User: The surface this antibody Fv covers is a patch of strands and adjoining loops on a flowering-plant (S)-ureidoglycine aminohydrolase cupin domain-containing protein.

Target: MFVWGCSPGKYQLKFDAQETCYLLRGKVKVYRKNSSEMISEFGAGDLVILPEGLSCTWDVSVAVDKHYKFESSSSS

Starting binder: VH: QVQLQESGPGLVKPSQTLSLTCSFSGFSLSTSDMIFGWIRQPSGKGLEWLAHIYSDDDKRYNPSLKSRLTISKDTSKNQVSLKITSVTAADTAVYFCAHIREYYGEFDYWGQGTLVTVSS VL: DIQMTQSTSSLSASVGDRVTITCRASQSIYKYLNWYQQKPGKAVKLLIYYADKLESGVPSRFSGSGSGTDYTLTISSLQQEDFATYFCQQSYQLPYTFGQGTKLEIK

Predicted structure:
């Protein structure tokens, strides 16, 4: 389980592995890379799965604090 | 190695447009997530964030001043500019440009500032 | 908008003193709080980001702490070059806002 956060802004993100995250705080609109079409929106209290290979822009309007982990490939 | 330098008119008359330019070195506007903004400080007073611009040309403005502000960039010259229309004495301040670091919203590099006086 | 308040506008101290500067937000900002040092005629310097992270190249006598609405900057043993004005700034939501500053002066 990892912890991560960011202030308001626009972030170009690529997910090389599936990520499962829980947002403690935040407000995020997600856009497909090179597109103005919003493909998702989430905020505080949401459990979000970000699939492997996703390339997107996060438009953050309220700072994000999240707990996250990668696909269970690391399970023992 | 990152440096920022503001350039401005020094003196502007009321109702005119104030134009500011920030020249920077150590990186290029055409690469990576480079976020630049403008902050001002009236004499003996606190700092006020005005605007910032992202590398993809998206912009954010302080709502209290949004109708009078225009931020822009020129990637060929490594410059970021700010215009303020319809200035009054309340716009007299030292104007700073700054770089904004991702993830925690901190202004990690600042110019030395340029004084602009609005006087009739 | 989030108002940032530095209740002390001026603080007198001597070289070697431990100095604490406080900053209060009008709502919880969850450690999205940065500290800056300003000297006349000089570029503003970032000292602390995310409430308690020390910026590279900043002396270890500077530290930050706090949570919720209450944050502090501490200088553990004041040096001659530390006499300056200190500002906090929230980055939790736009518009980014600054405290009005605390001027640290020689006693």
């Amino acid at each position: 389980m990892f912890v991560w956060g960011c202030s308001p802004g626009k972030y170009q993100l690529k997910f090389d592995a599936q990520e499962t995250c829980y947002l403690l705080r935040g407000k995020v609109k997600v856009y497909r890379k090179n597109s103005s079409e919003m493909i998702s929106e989430f905020g505080a209290g949401d459990l979000v799965i970000l699939p492997e290979g996703l390339s997107c822009t996060w438009d953050v309007s309220v700072a994000v604090d999240k707990h996250y982990k990668f696909e269970s490939s690391s399970s023992s | 190695q990152v440096q920022l330098q503001e350039s401005g008119p020094g003196l502007v008359k009321p109702s005119q447009t104030l134009s500011l330019t920030c020249s920077f070195s150590g990186f290029s506007l055409s690469t990576s997530d480079m976020i630049f903004g403008w902050i001002r400080q009236p004499s003996g007073k606190g700092l006020e964030w005005l605007a910032h611009i992202y590398s993809d040309d998206d912009k954010r403005y302080n709502p209290s001043l949004k109708s009078r502000l225009t931020i822009s960039k020129d990637t060929s010259k490594n410059q970021v500019s700010l215009k303020i229309t319809s200035v009054t004495a309340a716009d007299t301040a030292v104007y700073f440009c700054a770089h904004i670091r991702e993830y925690y919203g901190e202004f990690d590099y600042w110019g030395q500032g340029t004084l602009v006086t609005v006087s009739s | 908008d989030i108002q940032m308040t530095q209740s002390t506008s001026s603080l007198s101290a001597s070289v070697g003193d431990r100095v604490t500067i406080t900053c209060r937000a009008s709502q919880s900002i969850y450690k999205y709080l940065n500290w800056y040092q300003q000297k006349p005629g000089k570029a503003v310097k970032l000292l602390i980001y995310y409430a308690d992270k020390l910026e590279s190249g900043v002396p270890s006598r500077f530290s930050g702490s706090g949570s919720g609405t209450d944050y502090t900057l501490t200088i553990s043993s004041l040096q001659q070059e530390d006499f300056a004005t200190y500002f906090c700034q929230q980055s939790y939501q736009l518009p980014y806002t600054f405290g009005q500053g605390t001027k640290l002066e020689i006693k």

How do the two meet?

Advisor: VH lies along the target from Trp4 to Tyr11 and forms salt bridges with target Lys10 and Asp59. VL covers target Cys6, Ser7, Arg25 and Val62 to Asp65. Numbering runs sequentially along each chain, without an antibody scheme. All structures and outcomes here are computed, and none is confirmed by experiment. Each round is compared with the parent, the best design so far.

User: Before I order VH Gly105→Asn, does it hurt binding?

Advisor: No, it is predicted to be essentially neutral, so the parent stays. In CDR-H3, the glycine backbone hydrogen-bonds to target Ser7. Asparagine rests against that serine and bonds to the target Pro8 backbone, but VL Tyr92 loses its contact with target Val62 and its backbone bond to Ala63. The gains and losses may cancel.

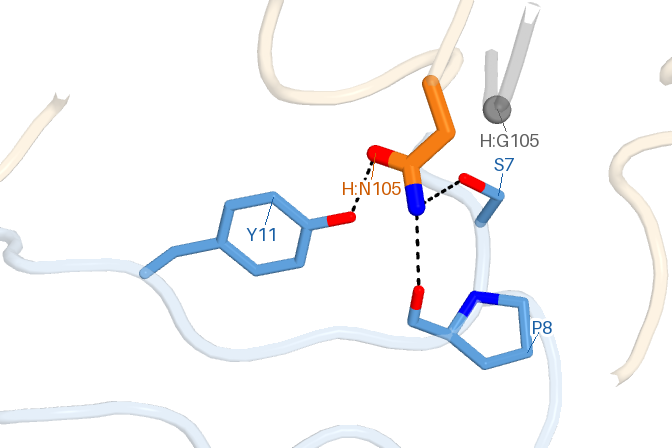
VH Gly105→Asn, with the old residue gray, the new one orange and target Ser7, Pro8 and Tyr11 blue. The close-ups each come from a single predicted structure, whose polar contacts are dashed; the text counts only contacts that most of the models share.

User: What is the expected affinity change for VH Tyr103→Thr + VL Tyr96→Arg?

Advisor: None to speak of is predicted, and neither swap is kept. Threonine in CDR-H3 gives up packing against target Trp4, Cys6 and Tyr11, while its backbone adds hydrogen bonds to Ser7 and Tyr11. Arginine in CDR-L3 bonds to the backbone of target Pro8, a residue the tyrosine only grazes. Their separate effects are unknown.

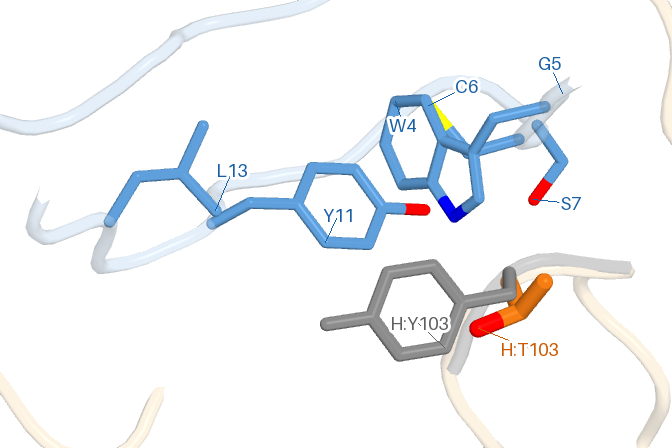
VH Tyr103→Thr beside target Trp4, Cys6, Ser7 and Tyr11.

User: Would you expect VH Tyr103→Phe to loosen the binder's hold?

Advisor: No, the modelled hold is about the same, and the parent stands. Phenylalanine keeps the packing against target Trp4, Cys6 and Tyr11 and the backbone bond with Ser7, suggesting that the hydroxyl adds little.

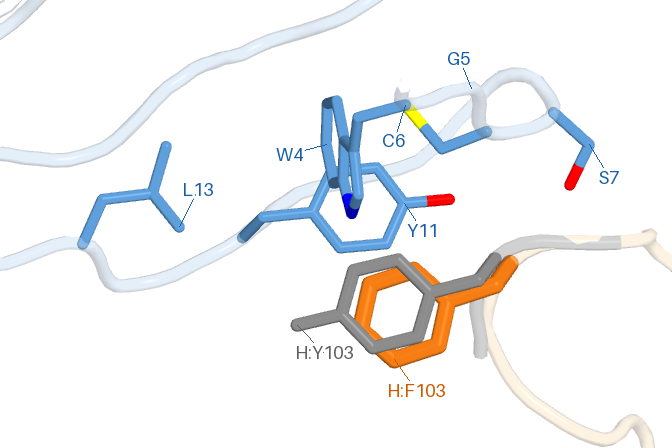
VH Tyr103→Phe near target Trp4, Cys6, Ser7 and Tyr11.

User: After VL Tyr30→Gln, does the binder attach better?

Advisor: No, it is predicted to attach less well, so tyrosine stays. This CDR-L1 ring lies against target Arg25, and aromatic faces generally suit arginine's flat, charged tip. The variant has no reliable placement, so the loss of that pairing is only a plausible cause.

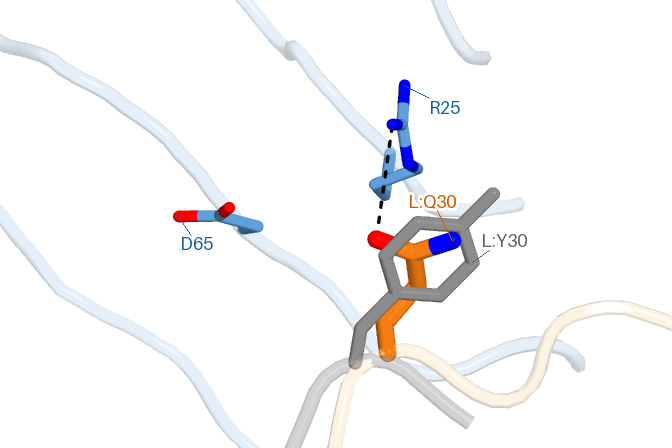
VL Tyr30→Gln with target Arg25 and Asp65.

User: What's VL Tyr30→Glu likely to do to binding?

Advisor: The prediction is that it diminishes binding, and the swap is dropped. Glutamate could in principle pair with target Arg25, but no dependable bound structure emerges. Since glutamine also falls short, the ring seems to matter more than polarity or opposite charge.

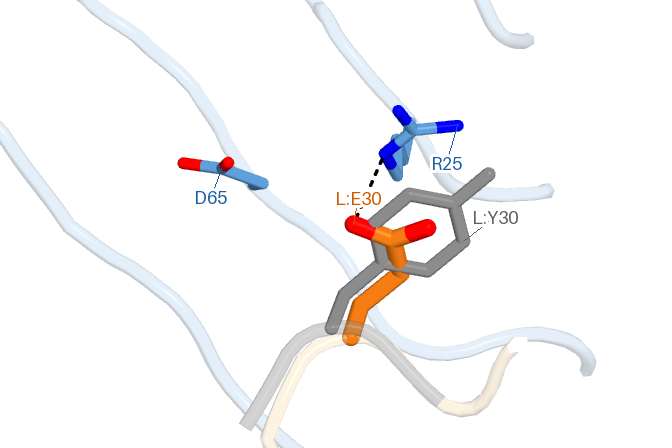
VL Tyr30→Glu with target Arg25 and Asp65.

User: Does VH Tyr103→Leu improve complementarity at the interface?

Advisor: Yes, predicted binding improves, and this becomes the parent. Leucine retains the backbone bond with target Ser7 and packing against Tyr11, while losing the ring's contacts with Trp4 and Cys6. A smaller hydrophobic side chain may fit more easily, though the contacts alone do not explain the gain.

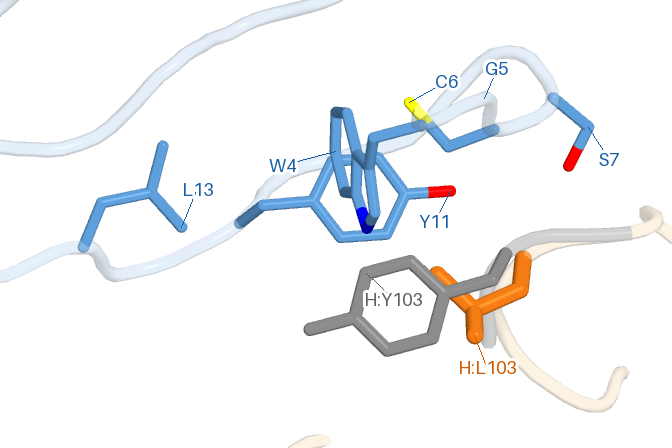
VH Tyr103→Leu among target Trp4, Cys6, Ser7 and Tyr11.

User: Before VL Tyr32→Arg goes on the order sheet, does it hurt binding?

Advisor: Yes, predicted binding suffers badly, so it is set aside. This CDR-L1 tyrosine nestles against target Cys6, Ser7, Ala63 and Asp65, hydrogen-bonding to Asp65 and the Cys6 and Val64 backbones. The arginine variant cannot be placed with confidence. Presumably a flexible, charged side chain cannot replace a ring that spans two target segments.

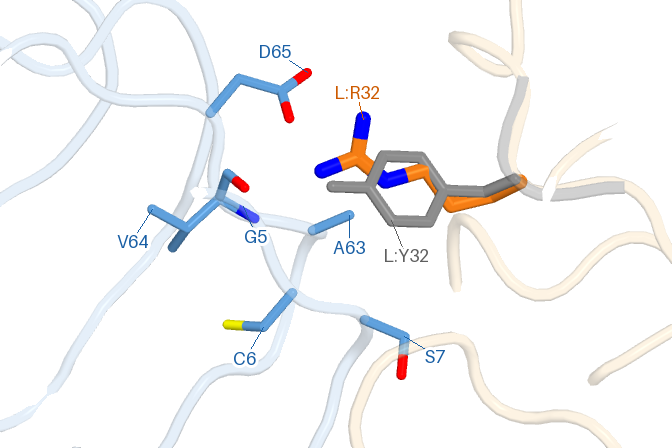
VL Tyr32→Arg laid onto the parent's pose, with target Cys6, Ser7 and Ala63 to Asp65.

User: What affinity change is expected for VH Glu102→Gln?

Advisor: A large predicted increase, making this the new parent. Both CDR-H3 residues lean on target Tyr11, but glutamine adds a hydrogen bond to the target Lys10 backbone, and VH Leu103 gains contact with target Cys6. An amide can donate a hydrogen bond where a carboxylate cannot, and removing the charge may also help.

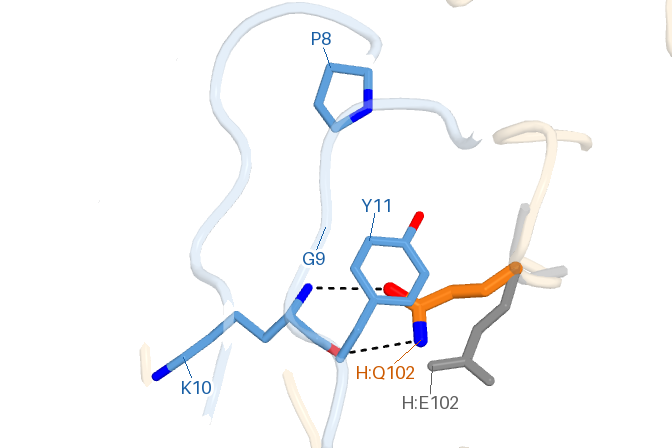
VH Glu102→Gln alongside target Pro8 to Tyr11.

User: Would VL Tyr92→Asn loosen the hold on the target?

Advisor: Yes, the modelled hold loosens, and the parent stays. This CDR-L3 tyrosine covers target Arg25, Val62 and Ala63. Asparagine keeps the backbone bond with Ala63 and hydrogen-bonds to Arg25, but the packing goes, as does that of VL Tyr32 against target Asp65. The polar contact apparently does not make up for it.

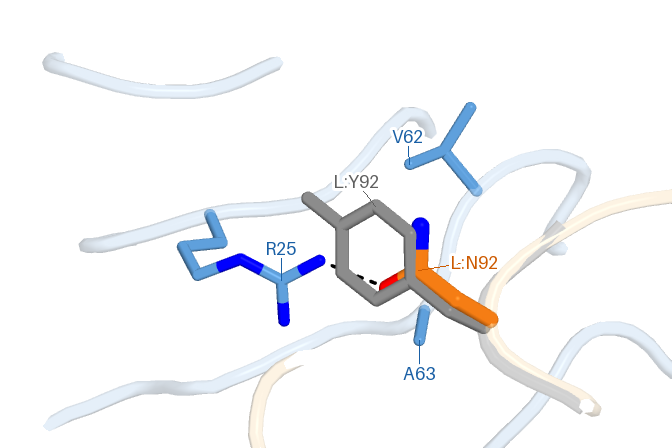
VL Tyr92→Asn facing target Arg25, Val62 and Ala63.

User: Does the binder attach better after VL Tyr92→Trp?

Advisor: No, it is predicted to attach far less well, so the swap is discarded. Tryptophan touches the same target residues as tyrosine and keeps the backbone bond with Ala63. The contacts leave the drop unexplained, though the larger ring may fit poorly.

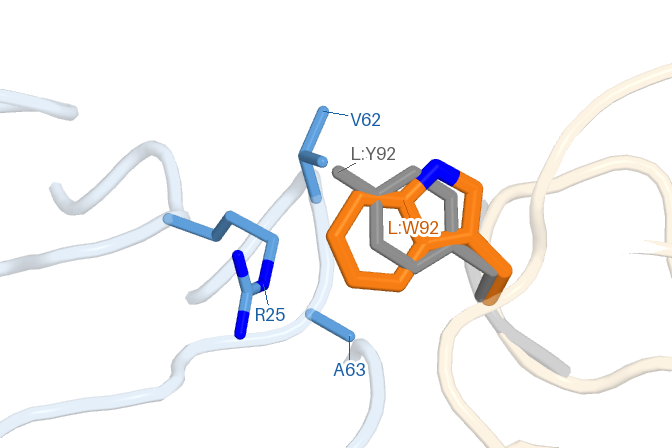
VL Tyr92→Trp beside target Arg25, Val62 and Ala63.

User: What's VL Tyr92→Asp likely to do?

Advisor: It is expected to diminish binding, and tyrosine remains. Aspartate forms a salt bridge with target Arg25 and keeps the backbone bond, but loses the ring's packing. VH Leu103 also stops packing against target Cys6, and VL Tyr32 against target Asp65. Charge pairing seems a poor trade for covering this patch.

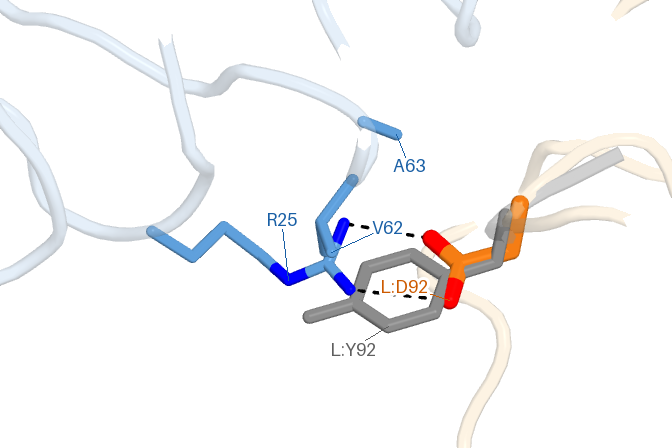
VL Tyr92→Asp near target Arg25, Val62 and Ala63.

User: Does VH Arg60→Tyr + VH Gln102→Glu improve complementarity?

Advisor: No, computed binding worsens sharply, and neither is kept. In CDR-H2, tyrosine replaces the salt bridge to target Asp59 with a hydrogen bond and packing. Glutamate loses the bond to the target Lys10 backbone, although VH Tyr54 gains one and VL Leu94 settles against target Pro8. Undoing the favorable glutamine swap could explain much of the drop, so the effect of VH Tyr60 is unclear.

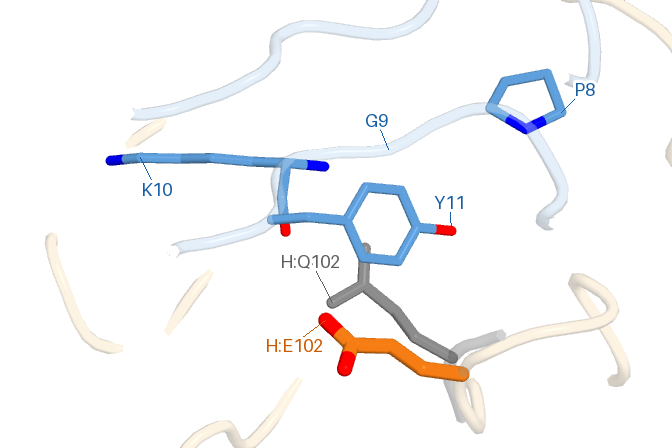
VH Gln102→Glu alongside target Pro8 to Tyr11.

User: Before I order VL Tyr30→Leu + VL Tyr92→Leu, does the pair hurt binding?

Advisor: Yes, binding suffers greatly in the prediction, and both tyrosines stay. Both leucines still reach target Arg25, and VL Leu92 holds on to target Ala63 but not Val62. VL Tyr32 also loses its hydrogen bond and packing with target Asp65. Hydrophobicity alone seems insufficient, though neither swap can be singled out.

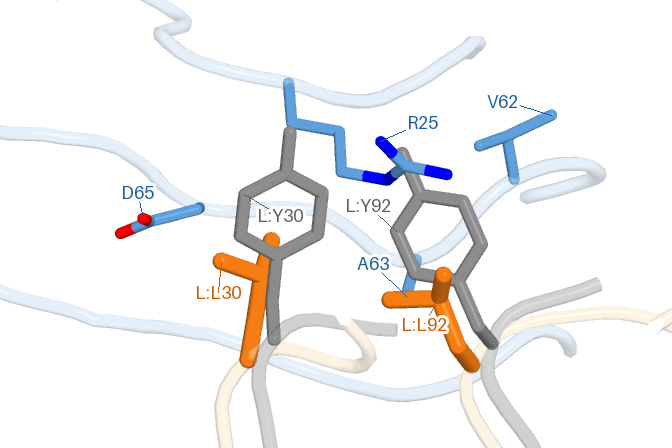
VL Tyr30→Leu + VL Tyr92→Leu with target Arg25, Val62, Ala63 and Asp65.

User: What is the expected affinity change for VL Tyr92→Phe + VL Tyr96→Phe?

Advisor: Hardly any is predicted, so the parent stands. VL Phe92 preserves the tyrosine's contacts with target Arg25, Val62 and Ala63. VL Phe96 trades a hydrogen bond to the target Pro8 backbone for packing against that proline. Judging from the pair, neither hydroxyl appears essential.

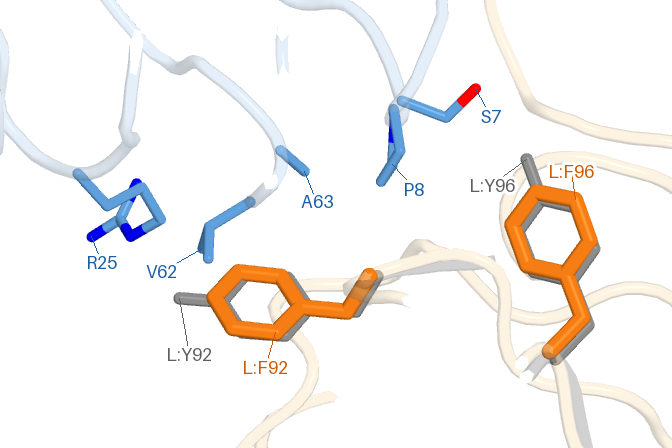
VL Tyr92→Phe + VL Tyr96→Phe with target Pro8, Arg25, Val62 and Ala63.

User: Would you expect VH Gly105→Ala to loosen the hold?

Advisor: No, it tightens the modelled hold and joins the parent. Alanine only brushes target Ser7 and Pro8, but the hydrogen bonds to Ser7 rearrange. Its side chain loses bonds from the backbone at VH positions 103 and 105, and gains them from the VH Tyr104 backbone and VL Ser91. The benefit may therefore be indirect.

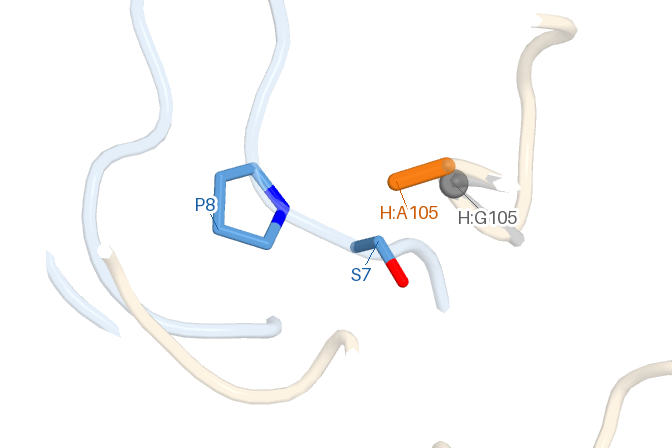
VH Gly105→Ala next to target Ser7 and Pro8.

User: After VL Ser91→Ile + VL Leu94→Asp, does the binder attach better?

Advisor: Yes, it is predicted to attach better, and both CDR-L3 swaps carry forward. Isoleucine exchanges serine's side-chain hydrogen bond to target Ser7 for packing, keeping the backbone bond. Aspartate rests on target Ser61 and pairs backbones with it, where leucine only skims the surface. Elsewhere, VH Tyr54 bonds to the target Lys10 backbone, VH Arg60 meets target Gly9 and VH Leu103 reaches target Trp4, while VH Asp56 loses its salt bridge to target Lys10. A closer overall fit may explain the gain, which belongs to the pair.

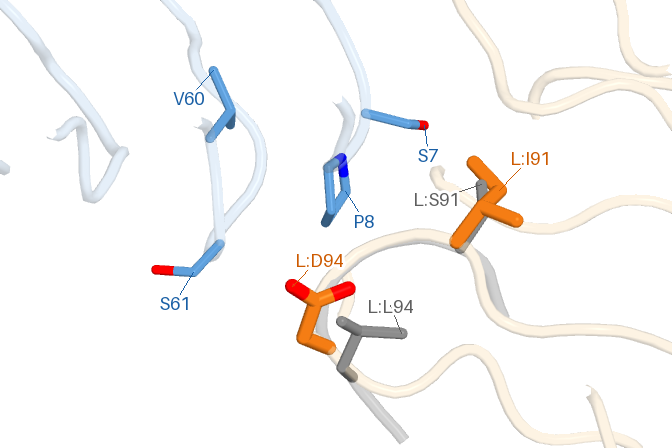
VL Ser91→Ile + VL Leu94→Asp with target Ser7, Pro8, Val60 and Ser61.

User: What's VL Gln93→Arg likely to do to binding?

Advisor: It is expected to diminish binding greatly, so the parent stays. This CDR-L3 glutamine lightly touches target Pro8, Ser61 and Val62. Arginine finds no stable partner, the binder shifts position, and VH Asp58 loses its salt bridge to target Lys10. Added length or charge may unsettle the arrangement.

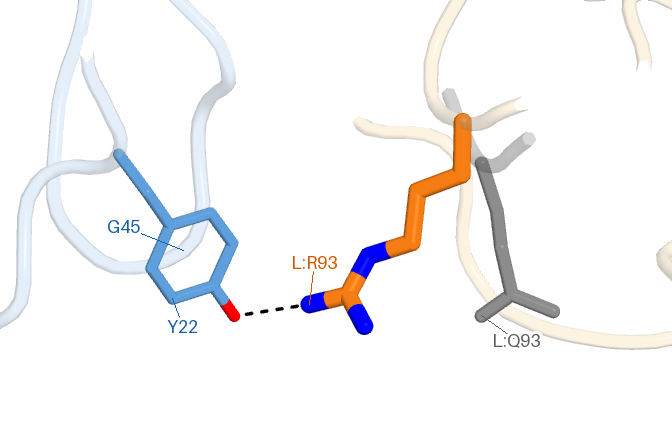
VL Gln93→Arg with the parent laid onto the new pose, near target Tyr22 and Gly45.

User: Which design ranks best overall?

Advisor: The one carrying VH Glu102→Gln + VH Tyr103→Leu + VH Gly105→Ala + VL Ser91→Ile + VL Leu94→Asp. It is predicted to bind far better than the start, with a confidently modelled interface.

Its sequence: VH: QVQLQESGPGLVKPSQTLSLTCSFSGFSLSTSDMIFGWIRQPSGKGLEWLAHIYSDDDKRYNPSLKSRLTISKDTSKNQVSLKITSVTAADTAVYFCAHIRQLYAEFDYWGQGTLVTVSS VL: DIQMTQSTSSLSASVGDRVTITCRASQSIYKYLNWYQQKPGKAVKLLIYYADKLESGVPSRFSGSGSGTDYTLTISSLQQEDFATYFCQQIYQDPYTFGQGTKLEIK

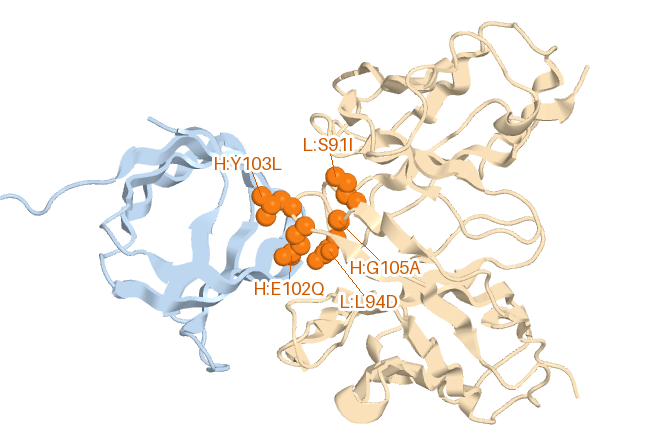
The whole final complex, with the target pale blue, the binder pale orange and side chains that differ from the start as orange spheres.

User: What does this target want from a binder?

Advisor: On VL, the predictions favor tyrosine at position 30 against target Arg25, at 32 between target Cys6 and Asp65, and at 92 over target Arg25, Val62 and Ala63, where phenylalanine also appears tolerated.

On VH, they favor neutral Gln102 against target Tyr11 and aliphatic Leu103, which in the best design contacts target Trp4, Cys6 and Tyr11 and pairs backbones with Ser7. Small VH Ala105 is favored too, as are VL Ile91 and Asp94 together, against target Ser7 and Ser61. VH Tyr54, Asp58 and Arg60 surround target Lys10, though no round isolates their value.

The predictions argue against arginine at VL 32 or 93, glutamate at VH 102, tryptophan at VL 92, and leucine at VL 30 and 92 together. They also disfavor trading either of those two rings for an amide or acid, even one that forms a salt bridge with target Arg25.